A phenylalanine on one of the target's helices lay in the middle of the binding site, with small alanines to one side and a glutamate and an arginine to the other. The target was a DUF4180 domain-containing protein from Labedella, possibly a single domain of it, and the binder was an 88-residue helical miniprotein. All structures and binding outcomes here came from computation, and none was measured.

Target sequence: MESITYGENTVLLVDELGGALSTPDDATTLLEAAFSEHATVVAVPVGRFDPLFFDLSTGFAGEFLQKFVTYRIAIAIVGDISETIAGSAALSAFVVESNRGAHVWFVPDVSAIESLVGRLDPR

Starting binder: MEEDEEEREEIVAELFREMAKLLRKKLEESDESPEEIVAKVIREAVEDLAKSSGVDAEEVKRLLAEMYEFFTFFLLMLYERLRRERRQ

That central residue was the target's Phe94, against which the binder's first and third helices placed Phe16, Phe70, Phe73 and Phe74. Each candidate carried replacements in the binder and was compared with the reference, the best design up to that point.

The first candidate changed glutamate 9 to tyrosine, alanine 20 to arginine, phenylalanine 73 to histidine and phenylalanine 74 to lysine. It scored far below the reference and had no reliable docked structure. Binder Glu9 had hydrogen-bonded to target Ser88 and the backbone of Ala89 and Ala90, while both rings had covered target Phe94. Losing either arrangement could have been costly.

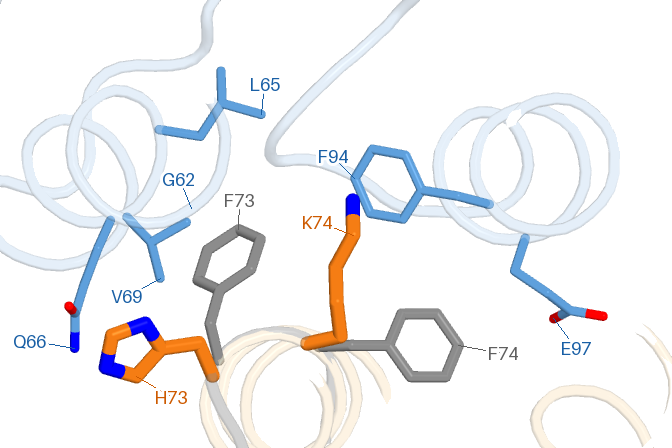
Phenylalanine 73 to histidine and phenylalanine 74 to lysine, overlaid on the earlier pose near target Leu65, Phe94 and Glu97, with old side chains gray, new ones orange and target residues blue. The close-ups each come from a single predicted structure, whose polar contacts are dashed; the discussion ignores those that don't recur across predictions.

Changing alanine 13 to valine, arginine 17 to glutamine, methionine 67 to arginine and phenylalanine 74 to serine was predicted to diminish binding greatly. No dependable pose emerged. Binder Met67 had rested on target Leu56 and Ser57, and binder Phe74 on target Phe94 and Glu97, so polar substitutes may have spoiled the hydrophobic packing.

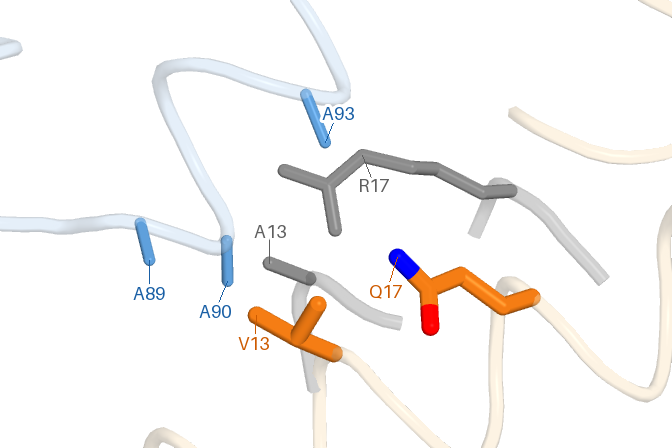
Alanine 13 to valine and arginine 17 to glutamine, beside target Ala89, Ala90 and Ala93.

Glutamate 69 to asparagine, on its own, was far inferior by the score. It removed a negative charge close to target Glu63, which would ordinarily seem helpful, yet the binder could no longer be placed with confidence. The contacts did not explain this.

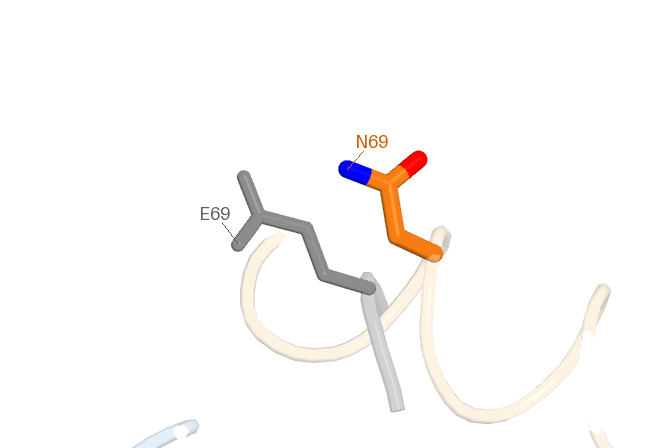
Glutamate 69 to asparagine, with no target residue near enough to draw.

A candidate combining glutamate 9 to aspartate, valine 12 to isoleucine and alanine 20 to arginine was predicted to bind more tightly and became the reference. Binder Asp9 kept the hydrogen bonds around target Ser88, and binder Ile12 still lay against target Ala90. Where the alanine had only grazed target Glu97, binder Arg20 formed a salt bridge, despite the nearby positive charge of target Arg100. Binder Arg81 also paired with that glutamate, while binder Arg24 let go. The new pairings may have helped, but no replacement was isolated.

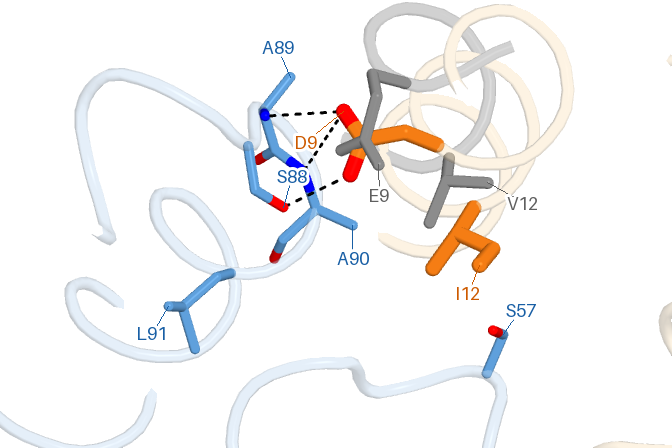
Glutamate 9 to aspartate and valine 12 to isoleucine, near target Ser57, Ser88, Ala89 and Ala90.

Phenylalanine 16 to leucine scored above the reference and was carried forward. The ring had touched target Leu56, Ala90 and Phe94, whereas the leucine met target Ala93 and Phe94. A smaller hydrophobic side chain perhaps fitted more easily between the two proteins.

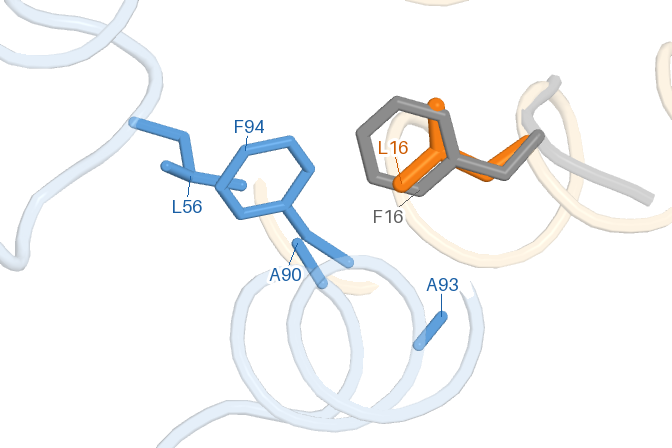
Phenylalanine 16 to leucine, among target Leu56, Ala90, Ala93 and Phe94.

With aspartate 9 to leucine and methionine 67 to tyrosine, predicted binding was much weaker. The pose became uncertain. Leucine could not accept the hydrogen bonds available around target Ser88, and tyrosine may have been too bulky beside target Leu56 and Ser57.

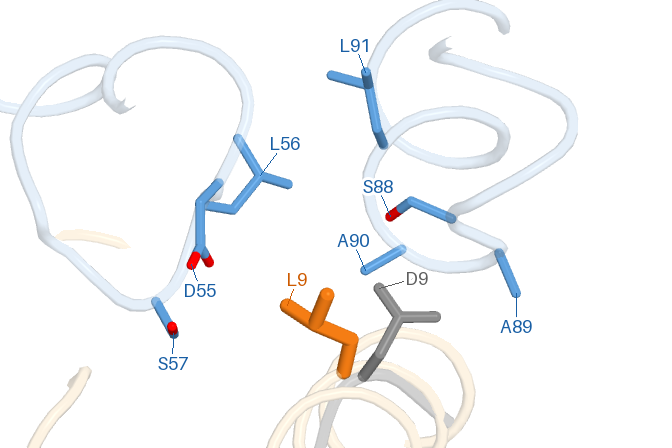
Aspartate 9 to leucine, overlaid on the earlier pose near target Ser88, Ala89 and Ala90.

Alanine 13 to proline fell far below the reference in score and yielded no trustworthy complex. The alanine had sat against target Ala89 and Ala90. Proline lacks the backbone NH that a helix needs, so it probably distorted the binder's first helix at the interface.

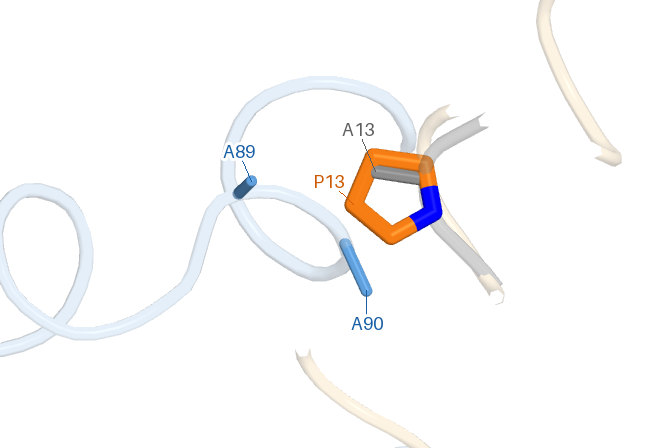
Alanine 13 to proline, overlaid on the earlier pose beside target Ala89 and Ala90.

The next candidate changed glutamate 5 to leucine, phenylalanine 70 to tyrosine, phenylalanine 73 to leucine and arginine 84 to glutamate, and was predicted to bind far more weakly. Binder positions 5 and 84 made no lasting contact before or after. Binder Tyr70 kept target Leu56 and Phe94 but lost Gly62, and binder Leu73 traded target Gly62 and Gln66 for Val69. Binder Leu16 also left target Phe94. The added hydroxyl may have disturbed a close hydrophobic fit.

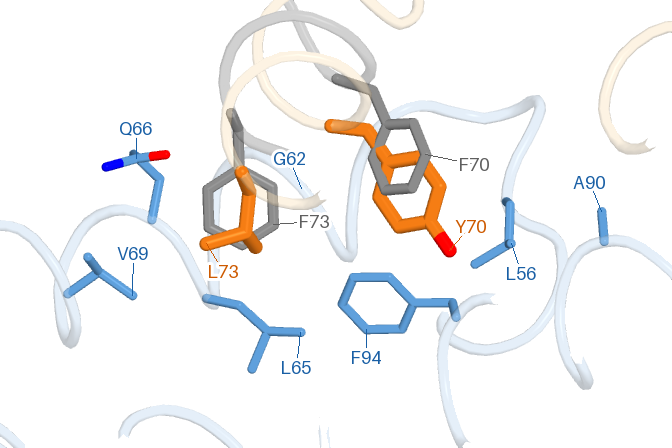
Phenylalanine 73 to leucine and phenylalanine 70 to tyrosine, near target Leu56, Gly62, Leu65 and Phe94.

Phenylalanine 74 to tyrosine with arginine 81 to lysine was greatly inferior by the score. Binder Tyr74 still touched target Phe94 and Glu97, but binder Lys81 did not keep the salt bridge to that glutamate. The pose shifted and binder Leu16 came away from target Phe94, so even these conservative replacements together seemed to unsettle the interface.

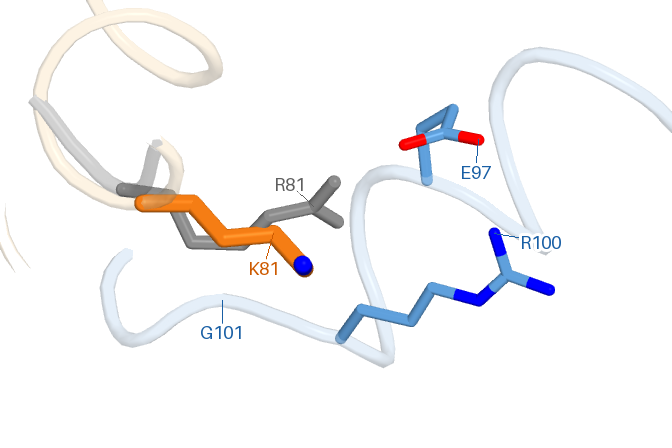
Arginine 81 to lysine, near target Glu97, Arg100 and Gly101.

Alanine 13 to glycine, leucine 16 to valine and glutamate 80 to glutamine together were predicted to diminish binding sharply. Binder Gly13 only skimmed target Ala89 and Ala90, and binder Val16 retained target Ala93 but not Phe94. Binder Gln80, like the glutamate, merely brushed target His103. Thinner packing and a less stable helix were plausible causes.

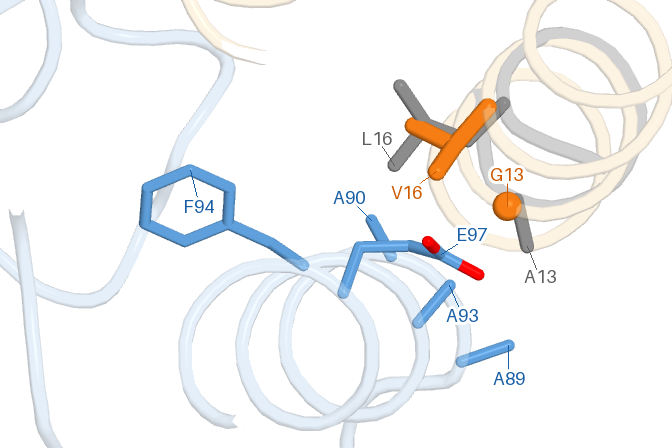
Leucine 16 to valine and alanine 13 to glycine, near target Ala89, Ala90, Ala93 and Phe94.

A candidate with aspartate 9 to asparagine, methionine 67 to leucine and phenylalanine 73 to histidine scored far below the reference. Its placement was unreliable. Asparagine removed a charge suited to the backbone NH groups at target Ala89 and Ala90, and histidine put a polar ring where phenylalanine had met target Leu65 and Phe94. Either might have been responsible.

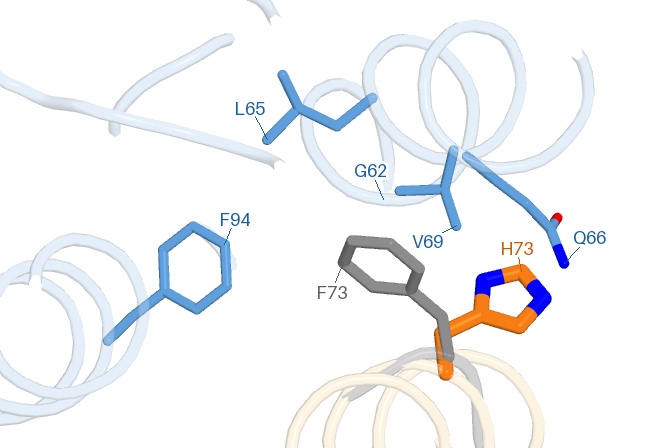
Phenylalanine 73 to histidine, overlaid on the earlier pose near target Gly62, Leu65, Gln66 and Phe94.

Glutamate 5 to aspartate plus leucine 16 to alanine was predicted to bind much more weakly, with no convincing pose. Since binder position 5 had held no stable contact, the likelier cause was that alanine was too short to cover target Ala93 and Phe94.

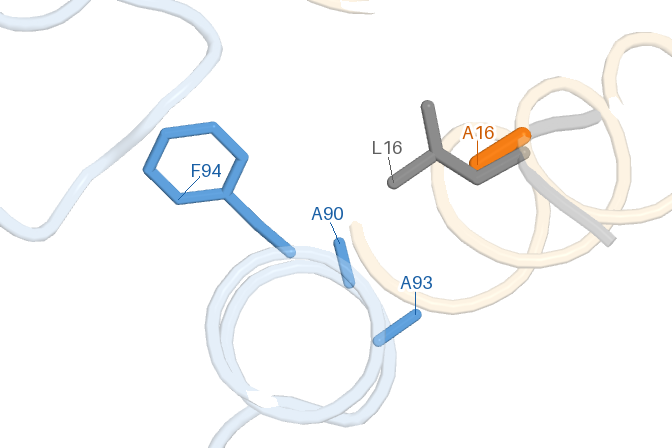
Leucine 16 to alanine, beside target Ala90, Ala93 and Phe94.

Methionine 67 to leucine with methionine 77 to isoleucine was predicted to boost binding, and this pair entered the reference. Binder Leu67 kept target Ser57 but lost Leu56, while binder Ile77 kept target His103 but lost Ser98. Elsewhere, binder Arg8 gained a hydrogen bond to the backbone of target Ser57, and binder Phe73 reached target Val104. The less flexible, branched side chains may have let their neighbors settle closer.

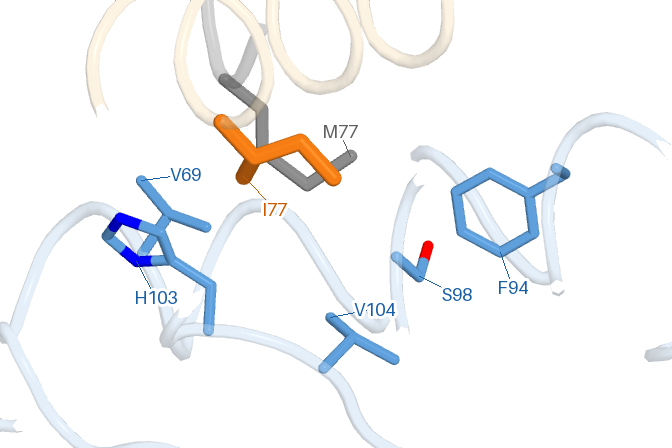
Methionine 77 to isoleucine, near target Phe94, Ser98, His103 and Val104.

Changing aspartate 9 to methionine, phenylalanine 74 to methionine, isoleucine 77 to leucine and glutamate 80 to aspartate gave a far inferior score. No pose could be trusted. The candidate gave up the carboxylate at target Ser88 and a ring on target Phe94, and it shortened the side chain that had hydrogen-bonded to target His103. Their separate costs remained unknown.

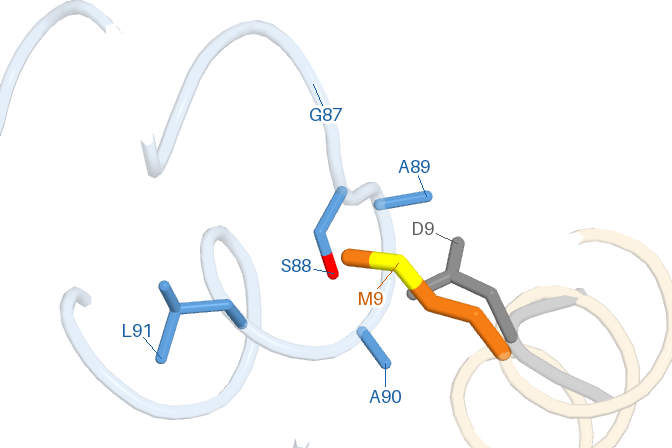
Aspartate 9 to methionine, overlaid on the earlier pose near target Ser88, Ala89 and Ala90.

Phenylalanine 70 to arginine, glutamate 80 to aspartate and arginine 81 to glutamine were predicted to weaken binding severely. Docking was again uncertain. Putting a charge where the ring had nestled among target Leu56, Gly62 and Phe94 was probably expensive, although the polar links to target His103 and Glu97 were also at stake.

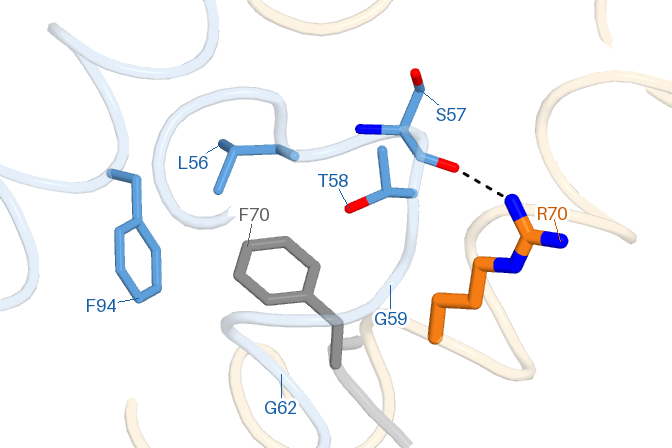
Phenylalanine 70 to arginine, near target Leu56, Gly62 and Phe94.

Another candidate carried arginine 8 to glycine, aspartate 9 to arginine, glutamate 10 to tryptophan and phenylalanine 74 to isoleucine. It scored far below the reference and lacked a credible pose. It removed the side chain bonded to target Ser57, reversed the charge beside target Ser88 and took a ring off target Phe94, any of which could have mattered.

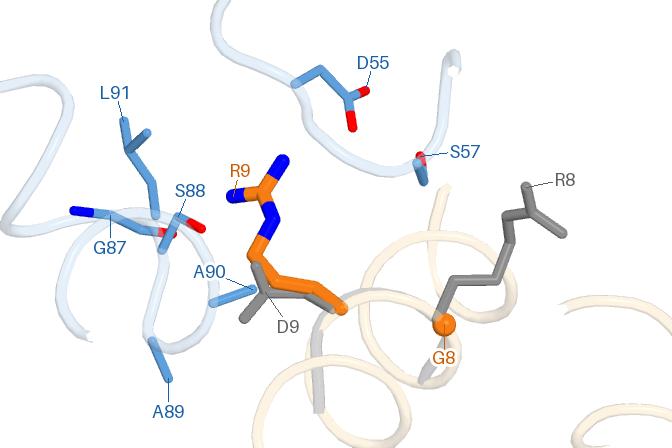
Aspartate 9 to arginine and arginine 8 to glycine, overlaid on the earlier pose near target Ser57, Ser88 and Ala89.

Arginine 81 to glutamate alone was predicted to diminish binding greatly. Binder Glu81 touched target Arg100 and Gly101, but the salt bridge to target Glu97 gave way to neighboring negative charges, whose repulsion likely drove the loss. The more distant contacts from binder Arg8 to target Ser57 and binder Phe73 to target Val104 also disappeared.

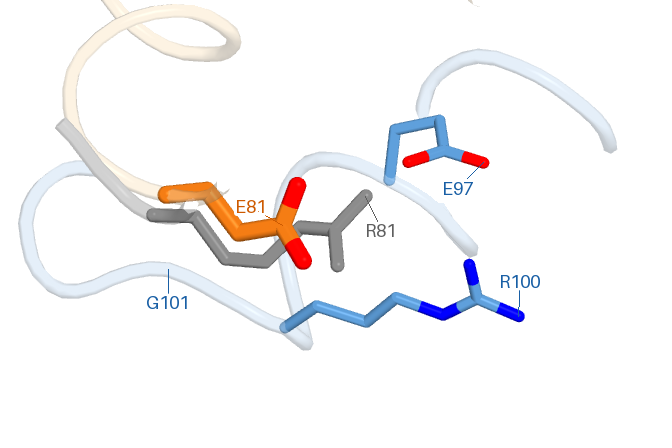
Arginine 81 to glutamate, near target Glu97, Arg100 and Gly101.

Methionine 1 to serine, glutamate 69 to asparagine, phenylalanine 73 to valine and arginine 81 to tyrosine made a candidate that was superior by the score and became the reference. Binder position 1 stayed clear of the target. Binder Asn69 hydrogen-bonded to target Glu63, and binder Tyr81 gave up the salt bridge to target Glu97 but hydrogen-bonded to target Arg100, so both turned a like-charge encounter into a polar bond. Binder Val73 kept only target Leu65 and Gln66, while binder Ile77 moved onto target Phe94 and Val104. The same asparagine had scored poorly alone in the starting design, which suggested that its value depended on its surroundings.

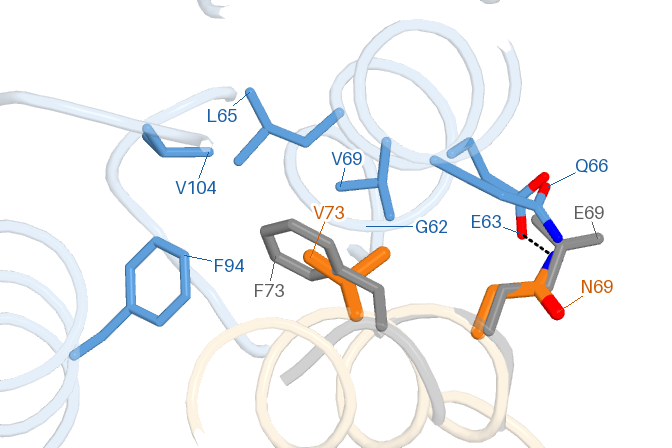
Phenylalanine 73 to valine and glutamate 69 to asparagine, near target Glu63, Leu65, Gln66 and Phe94.

Alanine 13 to leucine, leucine 16 to methionine, glutamate 80 to serine and tyrosine 81 to arginine scored about level with the reference and were not adopted. Binder Leu13 kept target Ala89 and Ala90, and binder Met16 packed on target Ala90, Ala93 and Phe94, which the leucine had by then only grazed. Binder Arg81 traded the hydrogen bond to target Arg100 for a salt bridge to Glu97. Binder Ser80, however, lost the glutamate's salt bridge to target Arg72 and hydrogen bond to His103. Gains and losses may have cancelled.

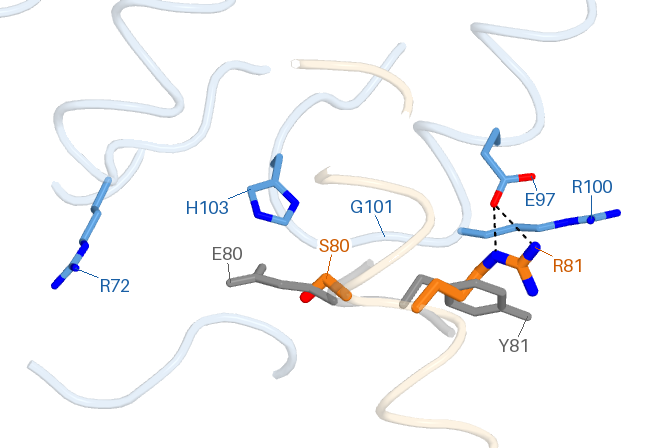
Tyrosine 81 to arginine and glutamate 80 to serine, near target Arg72, Glu97, Arg100 and His103.

The best design overall was therefore the reference that brought in Ser1, Asn69, Val73 and Tyr81, retaining the earlier Asp9, Ile12, Leu16, Arg20, Leu67 and Ile77. It scored far above the start, with a confidently predicted interface.

Final binder: SEEDEEERDEIIAELLREMRKLLRKKLEESDESPEEIVAKVIREAVEDLAKSSGVDAEEVKRLLAELYNFFTVFLLILYEYLRRERRQ

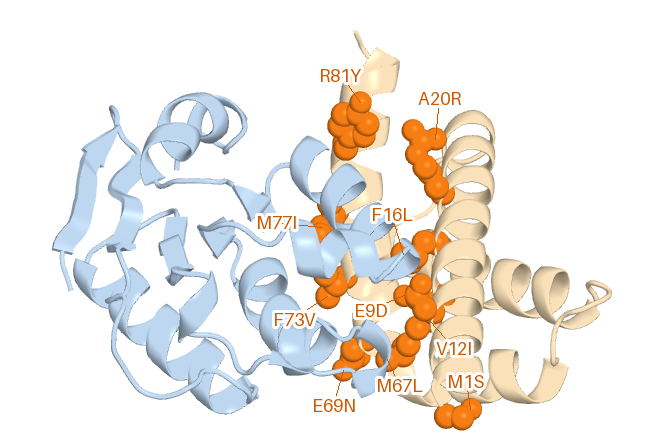
The whole final complex, with the target pale blue, the binder pale orange and side chains that differ from the start shown as orange spheres.

The predictions favored a hydrophobic center on target Phe94, supplied by binder Phe70, Phe74 and Ile77. Around it they favored medium-sized nonpolar side chains at binder positions 12, 16 and 67, with valine sufficient at 73 in the final setting. At one end, an acid at binder position 9 suited target Ser88 and the adjoining backbone. Along the polar rim, binder Arg20 suited target Glu97, binder Glu80 suited target Arg72 and His103, and binder position 81 accommodated tyrosine or arginine. Binder Asn69 matched target Glu63, though only in the later context.

The clearest things to avoid were proline at binder position 13 and an acid at 81. The predictions also disfavored candidates that removed the acid at 9, replaced the phenylalanine at 70 or 74, put histidine at 73 or shrank position 16 below leucine, although those replacements always came with others.